# A nanobody against a GAF domain-containing protein

A tyrosine on one of the target's helices is the landmark of this site, with three side chains of the starting nanobody's CDR2 gathered against it. The target is a GAF domain-containing protein from Aneurinibacillus, and the site also takes in a neighboring loop and strand. All structures and binding effects here are computed, and none was measured.

Target sequence: MATSTAIASLETLVAIHRSNNPDEIYAQLISNFKRVPHFDWIGVYIKHGENMVRKAASSETPSVSPARLSIIQIPIREKKEVLGKITVMMKPSQLIDESDYLALMKTGEELGKKLALLDNSA

Starting nanobody: EVQLLESGGGEVQPGGSLRLSCAASGFTFSSYSMVWYRQAPGKQREWVSTIWSSYITLYAESVKGRFTISRDNAKNTLYLQMSSLRAEDTAVYYCARGDKYSNHHDVWGQGTLVTVKP

Computed backbone of the complex, before any changes:
Amino acid sequence: MATSTAIASLETLVAIHRSNNPDEIYAQLISNFKRVPHFDWIGVYIKHGENMVRKAASSETPSVSPARLSIIQIPIREKKEVLGKITVMMKPSQLIDESDYLALMKTGEELGKKLALLDNSA
Amino acid sequence: EVQLLESGGGEVQPGGSLRLSCAASGFTFSSYSMVWYRQAPGKQREWVSTIWSSYITLYAESVKGRFTISRDNAKNTLYLQMSSLRAEDTAVYYCARGDKYSNHHDVWGQGTLVTVKP
Repeated sequence: MATSTAIASLETLVAIHRSNNPDEIYAQLISNFKRVPHFDWIGVYIKHGENMVRKAASSETPSVSPARLSIIQIPIREKKEVLGKITVMMKPSQLIDESDYLALMKTGEELGKKLALLDNSA
Repeated sequence: EVQLLESGGGEVQPGGSLRLSCAASGFTFSSYSMVWYRQAPGKQREWVSTIWSSYITLYAESVKGRFTISRDNAKNTLYLQMSSLRAEDTAVYYCARGDKYSNHHDVWGQGTLVTVKP
């Protein structure tokens, strides 16, 4: 049985492949990954100049204070160029397992490739 | 009986270094992910770092670049090398074993105190 994180990742990769609208892709990413029970909060940030701008999030704020959550940052990148990040917040009693981490890293890589393609095509 | 015993804590000046150890017994150490947590007085326990059986590592943003997690599967020992220590790193540090079948840890030790003098 595929894990909830693996399912969310696969669904998001399909969205990345089929859409040319970044805002649709961000919304799908959030919708898919918010179903992962141990992810308390998820957000997508895209680099604009020297700042990271939040493009989508599972809610305006986490259900508990961010100071009470473990925060994990996954790069959205093309090769070595960081274009943004995926932020995941989890309760301290929760563990991100290796397959979750690798799925998120793959999502960030594929999104980064897609954003680079869209920028070049514009 | 599964046991985890932390050691290596102590007092250190800001900017200093310490190496924490966690001796494990009673289980197949090499098959489990291992985790460091810390708890400062009056605060909730905070995740610090994870190392998987594959040796892939992950760090909290607050310690990334300053702390290094490692494991010696032959000695059943988990390590945390801490450098560039700051006052906010003062806490009791705990090692924990990740559960094979869930996204939780199921065993942890008694902790070792690290004090970074102001």

Residues are numbered sequentially along each chain, without an antibody numbering scheme. The tyrosine is target Y101, and around it sit binder W52, I56 and L58, while binder S54 hydrogen-bonds to target E98. The target loop from P92 to D97 meets the binder's V35, Y37, W52 and CDR3, where N103 pairs with the backbone of target L95. Binder framework residues W47 and E61 rest on the strand.

Each variant makes one substitution in the incumbent, the best binder design so far.

## The loop and the helix

What does H104→G do in CDR3? It is predicted to be beneficial, and it is carried forward. The histidine only grazes target S93, Q94 and L95, and glycine stays in faint contact with S93 and L95. Binder Y37 now also lies against target L95. Removing a side chain that contributes little may let the surrounding residues settle onto the loop.

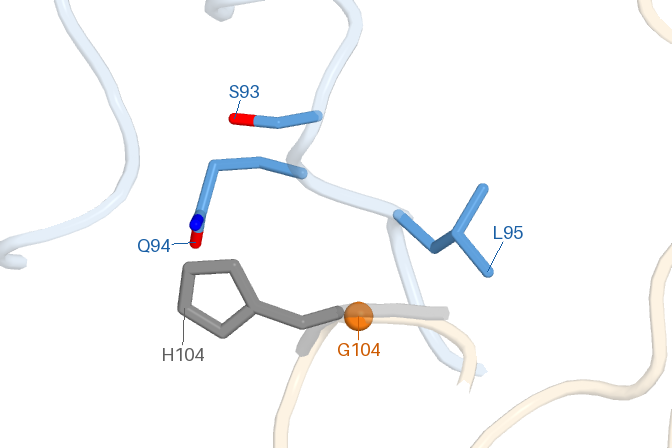
H104→G beside target S93, Q94 and L95, with the old side chain in gray, the new residue in orange and target residues in blue. The close-ups each come from a single predicted structure, whose polar contacts are dashed; the text goes by what most predictions agree on, which may be fewer bonds.

How does I56→R fare in CDR2? This too is predicted to be beneficial, and R56 joins G104 in the incumbent. Isoleucine rests only on target Y101, whereas arginine keeps that contact, reaches target L102 and forms a salt bridge with target E98. Its long stem and charged tip appear to suit a helix that offers both nonpolar and acidic partners. Elsewhere, binder W52 regains its starting hydrogen bond to the target I96 backbone, and binder N103 loses bonds to target D97 and D100.

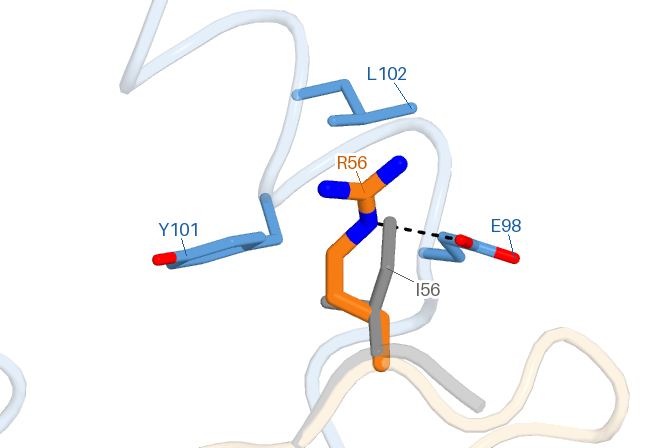
I56→R with target E98, Y101 and L102.

What follows from W52→H? The substitution is predicted to be strongly deleterious. Tryptophan spreads across target I96, D97, E98 and Y101, where loop meets helix, and hydrogen-bonds to the I96 backbone. A smaller, more polar ring probably covers this surface poorly, but the variant cannot be placed reliably, so its contacts are unknown.

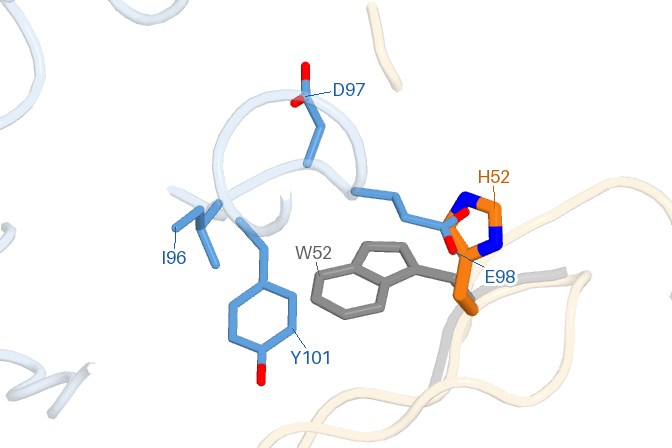
W52→H laid onto the incumbent's pose, with target I96, D97, E98 and Y101.

And histidine further along CDR2, R56→H? The predicted effect is strongly deleterious. Histidine still touches target Y101, but it trades the salt bridge with target E98 for a hydrogen bond and falls short of target L102. Binder W52 also loses its backbone bond, while binder N103 gains a bond to target D100. A short, mostly uncharged side chain seems a poor replacement here.

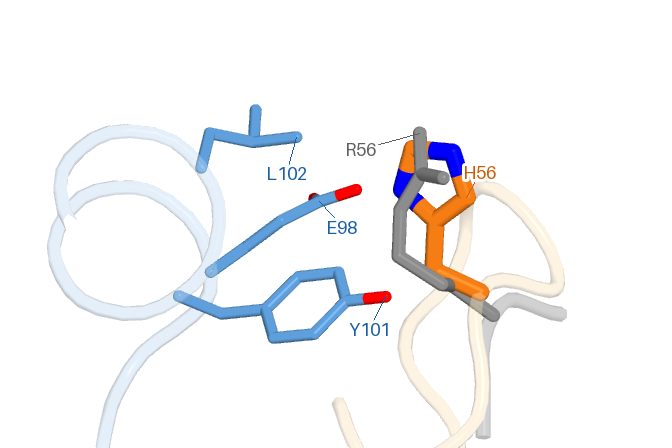
R56→H with target E98, Y101 and L102.

What happens with W52→R? It is predicted to be strongly deleterious, and no dependable pose emerges. Target D97 and E98 might seem to invite a positive charge, but tryptophan packs against them and against target I96 and Y101. Nearby acids alone may not make a position suitable for a base.

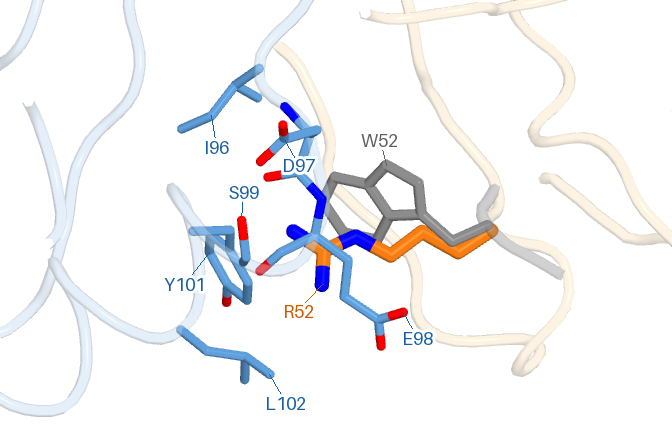
W52→R laid onto the incumbent's pose, with target I96 to S99, Y101 and L102.

Back in CDR3, how does G104→L compare? Leucine is predicted to be deleterious, so glycine stays. Like the original histidine, it merely brushes target S93, Q94 and L95. It adds bulk without finding a real packing partner, which may hinder the fit of CDR3.

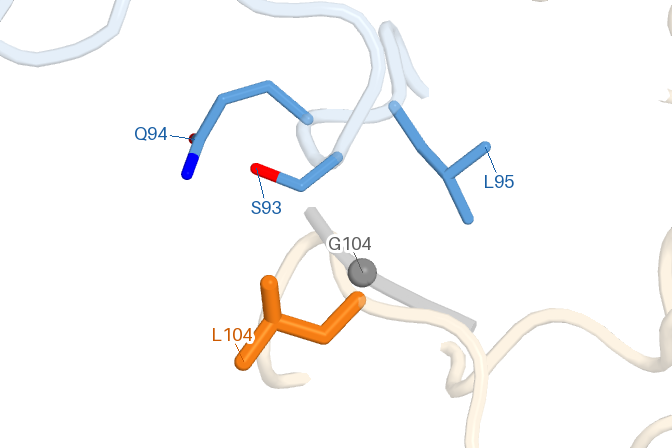
G104→L with target S93, Q94 and L95.

## Around target E98

What is the effect of S54→N? The prediction is deleterious. Serine's hydrogen bond to target E98 disappears, and asparagine finds no lasting partner. The nanobody shifts toward the strand: binder R45 and W47 pair with the backbone of target I71, and binder Y37 replaces W47 on target S70. Binder V35 leaves target L95, and binder Q44 leaves target R68. The new contacts apparently do not repay the losses.

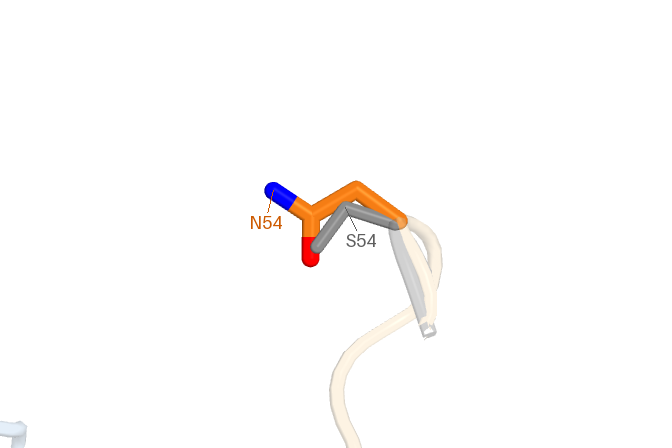
S54→N, with the earlier binder laid onto the new pose.

How does exchanging one base for another, R56→K, turn out? It is predicted to be strongly deleterious. Lysine lies against target E98 and keeps the salt bridge, but the contacts with target Y101 and L102 are gone and the binder takes a different pose. This suggests that charge supplies only part of what arginine offers.

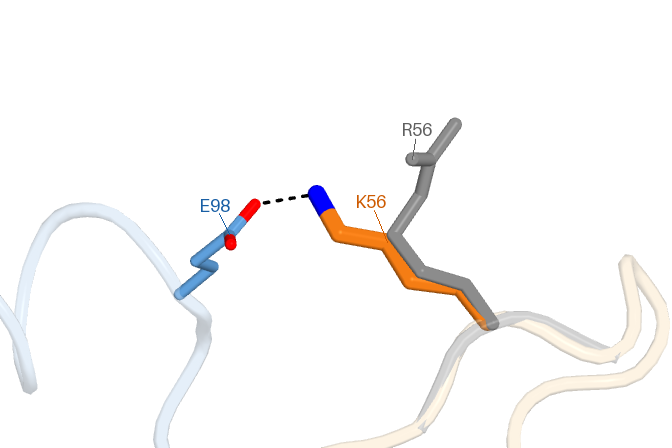
R56→K with target E98, the earlier binder laid onto the new pose.

## Around target L95 and Y101

What does H105→V bring to CDR3? Valine is predicted to be beneficial, and the incumbent now carries H104→G + I56→R + H105→V. Histidine contacts target S93 and L95, while valine keeps only L95. A compact nonpolar side chain may be a better match for that leucine, even though it touches less of the loop.

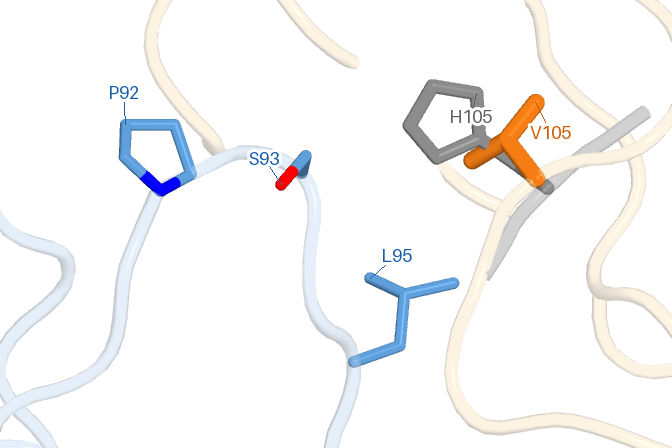
H105→V with target P92, S93 and L95.

How does an aromatic ring do in R56→F? The change is predicted to be strongly deleterious. Phenylalanine preserves the packing against target Y101 and L102, and binder L58 picks up target I96, but the salt bridge to target E98 is lost. Taken with lysine, this suggests that the position needs charge and packing together.

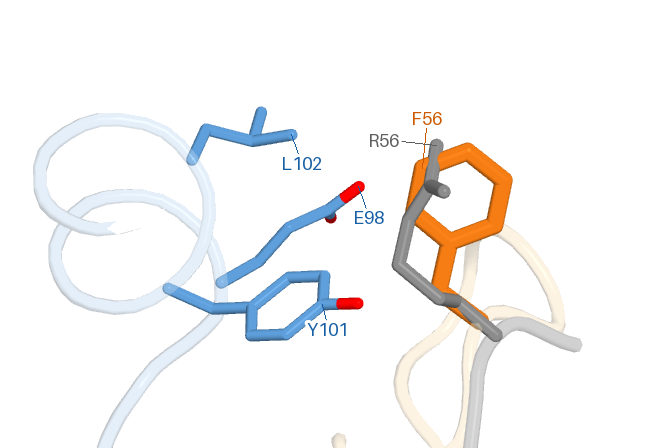
R56→F with target E98, Y101 and L102.

What comes of W52→P? Proline is predicted to be strongly deleterious, and its complex is too uncertain to interpret. In this incumbent, tryptophan covers target I96, D97, E98 and Y101, now without the backbone hydrogen bond. Proline offers much less surface and may also distort the CDR2 backbone.

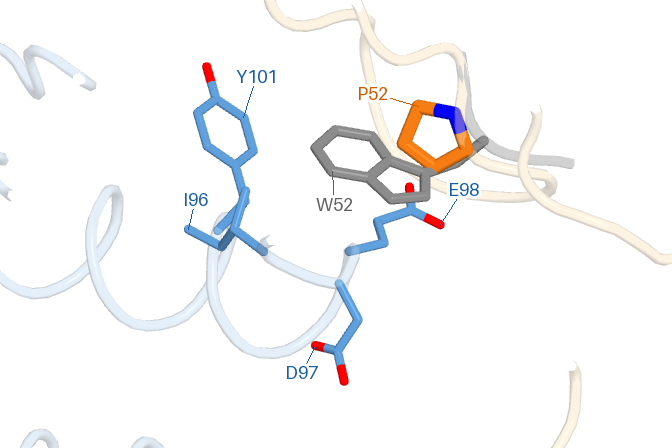
W52→P laid onto the incumbent's pose, with target I96, D97, E98 and Y101.

Where does V105→Y lead? The predicted result is deleterious. Tyrosine keeps the contact with target L95, adds target S93 and hydrogen-bonds to the backbone of target P92, so the contacts alone do not explain the outcome. Like histidine, it may be too bulky or polar for this spot.

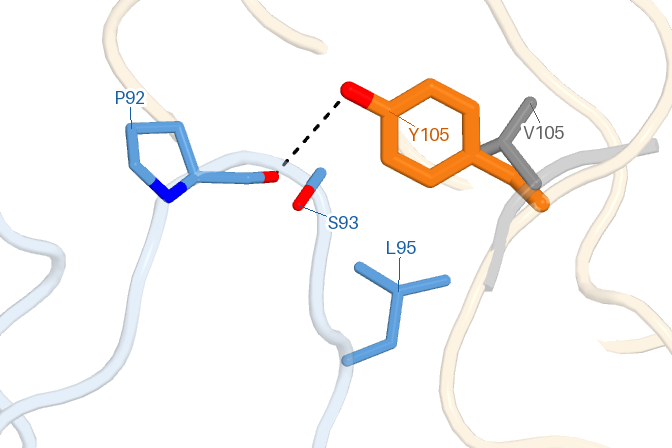
V105→Y with target P92, S93 and L95.

And V105→L? This one is predicted to be neutral, and valine is retained. Leucine leans on target L95 just as valine does, which fits a preference for aliphatic side chains with some freedom in size.

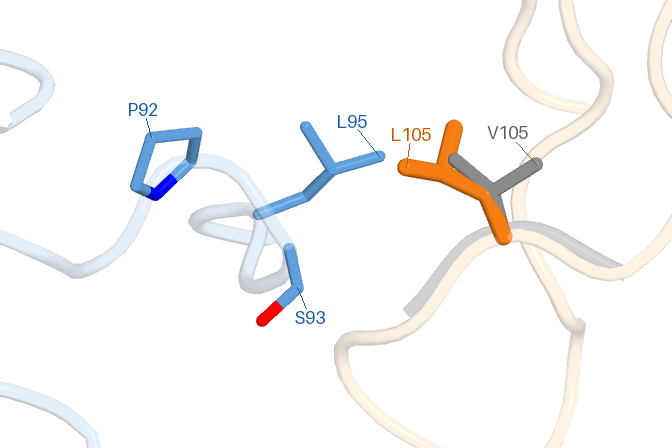
V105→L with target P92, S93 and L95.

## The CDR2 and CDR3 faces

What does leucine do in CDR2, as W52→L? It is predicted to be neutral, and the incumbent keeps tryptophan. Leucine gives up target I96 but still meets target D97, E98 and Y101. Its neighbors adjust: binder L58 moves from target I72 to I96, and binder N103 bonds to target D97 and D100, while binder Y37 and R56 lose target L95 and L102, respectively. A sizeable hydrophobic side chain seems sufficient, even without a ring.

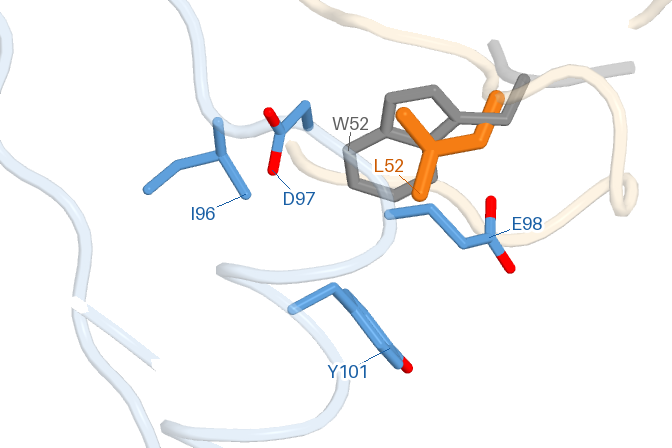
W52→L with target I96, D97, E98 and Y101.

How does R56→Y compare with the incumbent? Tyrosine is predicted to be strongly deleterious. Like phenylalanine, it sits against target Y101 and L102, and its hydroxyl does not replace the salt bridge to target E98. Binder L58 gains contact with target I96 and binder N103 bonds to target D100, apparently without making up the difference.

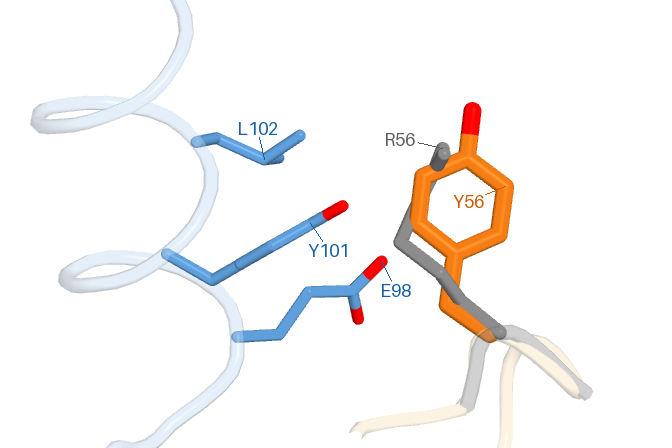
R56→Y with target E98, Y101 and L102.

What about the extra methyl group of S54→T? The substitution is predicted to be neutral, so serine remains. Threonine keeps the hydrogen bond to target E98 and adds packing against it. Set beside asparagine, this points to a small hydroxyl side chain as the useful feature.

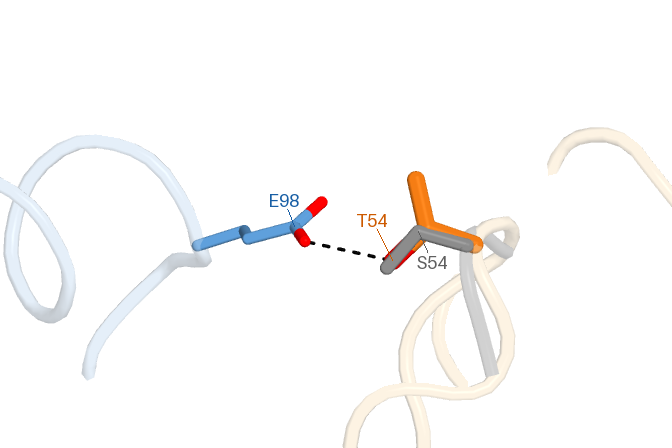
S54→T with target E98.

What is the result of W52→K? Lysine is predicted to be strongly deleterious. There is no trustworthy pose to show what replaces tryptophan's packing on target I96, D97, E98 and Y101. As with arginine, a flexible, charged side chain probably suits this position less than a hydrophobic one.

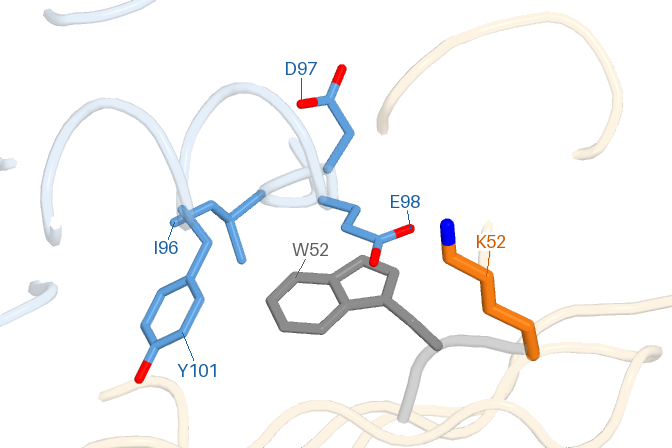
W52→K laid onto the incumbent's pose, with target I96, D97, E98 and Y101.

How does G104→L behave with V105 beside it? Here it is predicted to be strongly deleterious, a larger setback than with H105. Leucine again only skims target S93, Q94 and L95, but now the binder shifts. Binder V35 and Y37 come off target L95, Y37 loses its bond to the target P92 backbone, and binder Q44 picks up target P66 and I71. Bulk at this position seems to unsettle the hold on the loop, at a cost that depends on its neighbor.

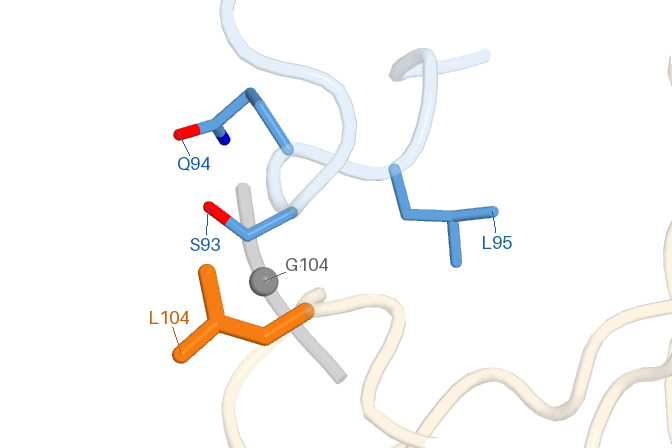
G104→L with target S93, Q94 and L95.

## The whole interface

The best design is H104→G + I56→R + H105→V. It is predicted to be far better than the start, and its interface is modelled with confidence.

Final nanobody: EVQLLESGGGEVQPGGSLRLSCAASGFTFSSYSMVWYRQAPGKQREWVSTIWSSYRTLYAESVKGRFTISRDNAKNTLYLQMSSLRAEDTAVYYCARGDKYSNGVDVWGQGTLVTVKP

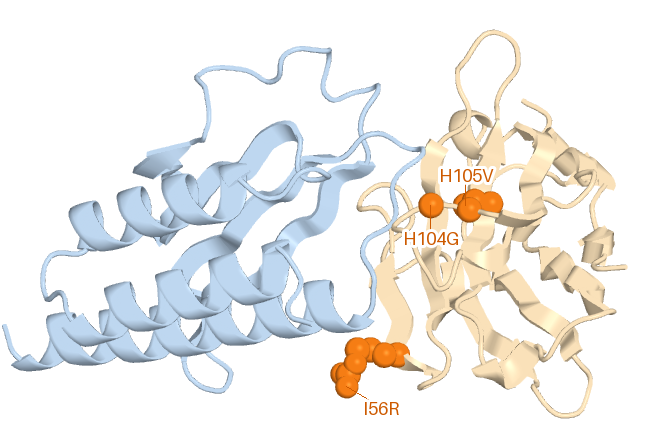
The final complex, with the target in pale blue, the binder in pale orange and the side chains that differ from the start as orange spheres.

At the helix, the predictions favor arginine at binder position 56, the only residue tried that combines a salt bridge to target E98 with packing on target Y101 and L102. They favor a substantial hydrophobic side chain at binder 52, tryptophan or leucine, and serine or threonine at binder 54 to hydrogen-bond with target E98.

At the loop, they favor glycine at binder 104 and valine or leucine at binder 105, against target L95. Binder V35, Y37 and N103 also hold this loop, and binder W47, L58 and E61 cover the strand, though no variant tests these positions.

The predictions argue against histidine, proline or a positive charge at binder 52, asparagine at 54, charge or packing alone at 56, bulk at 104 and polar rings at 105.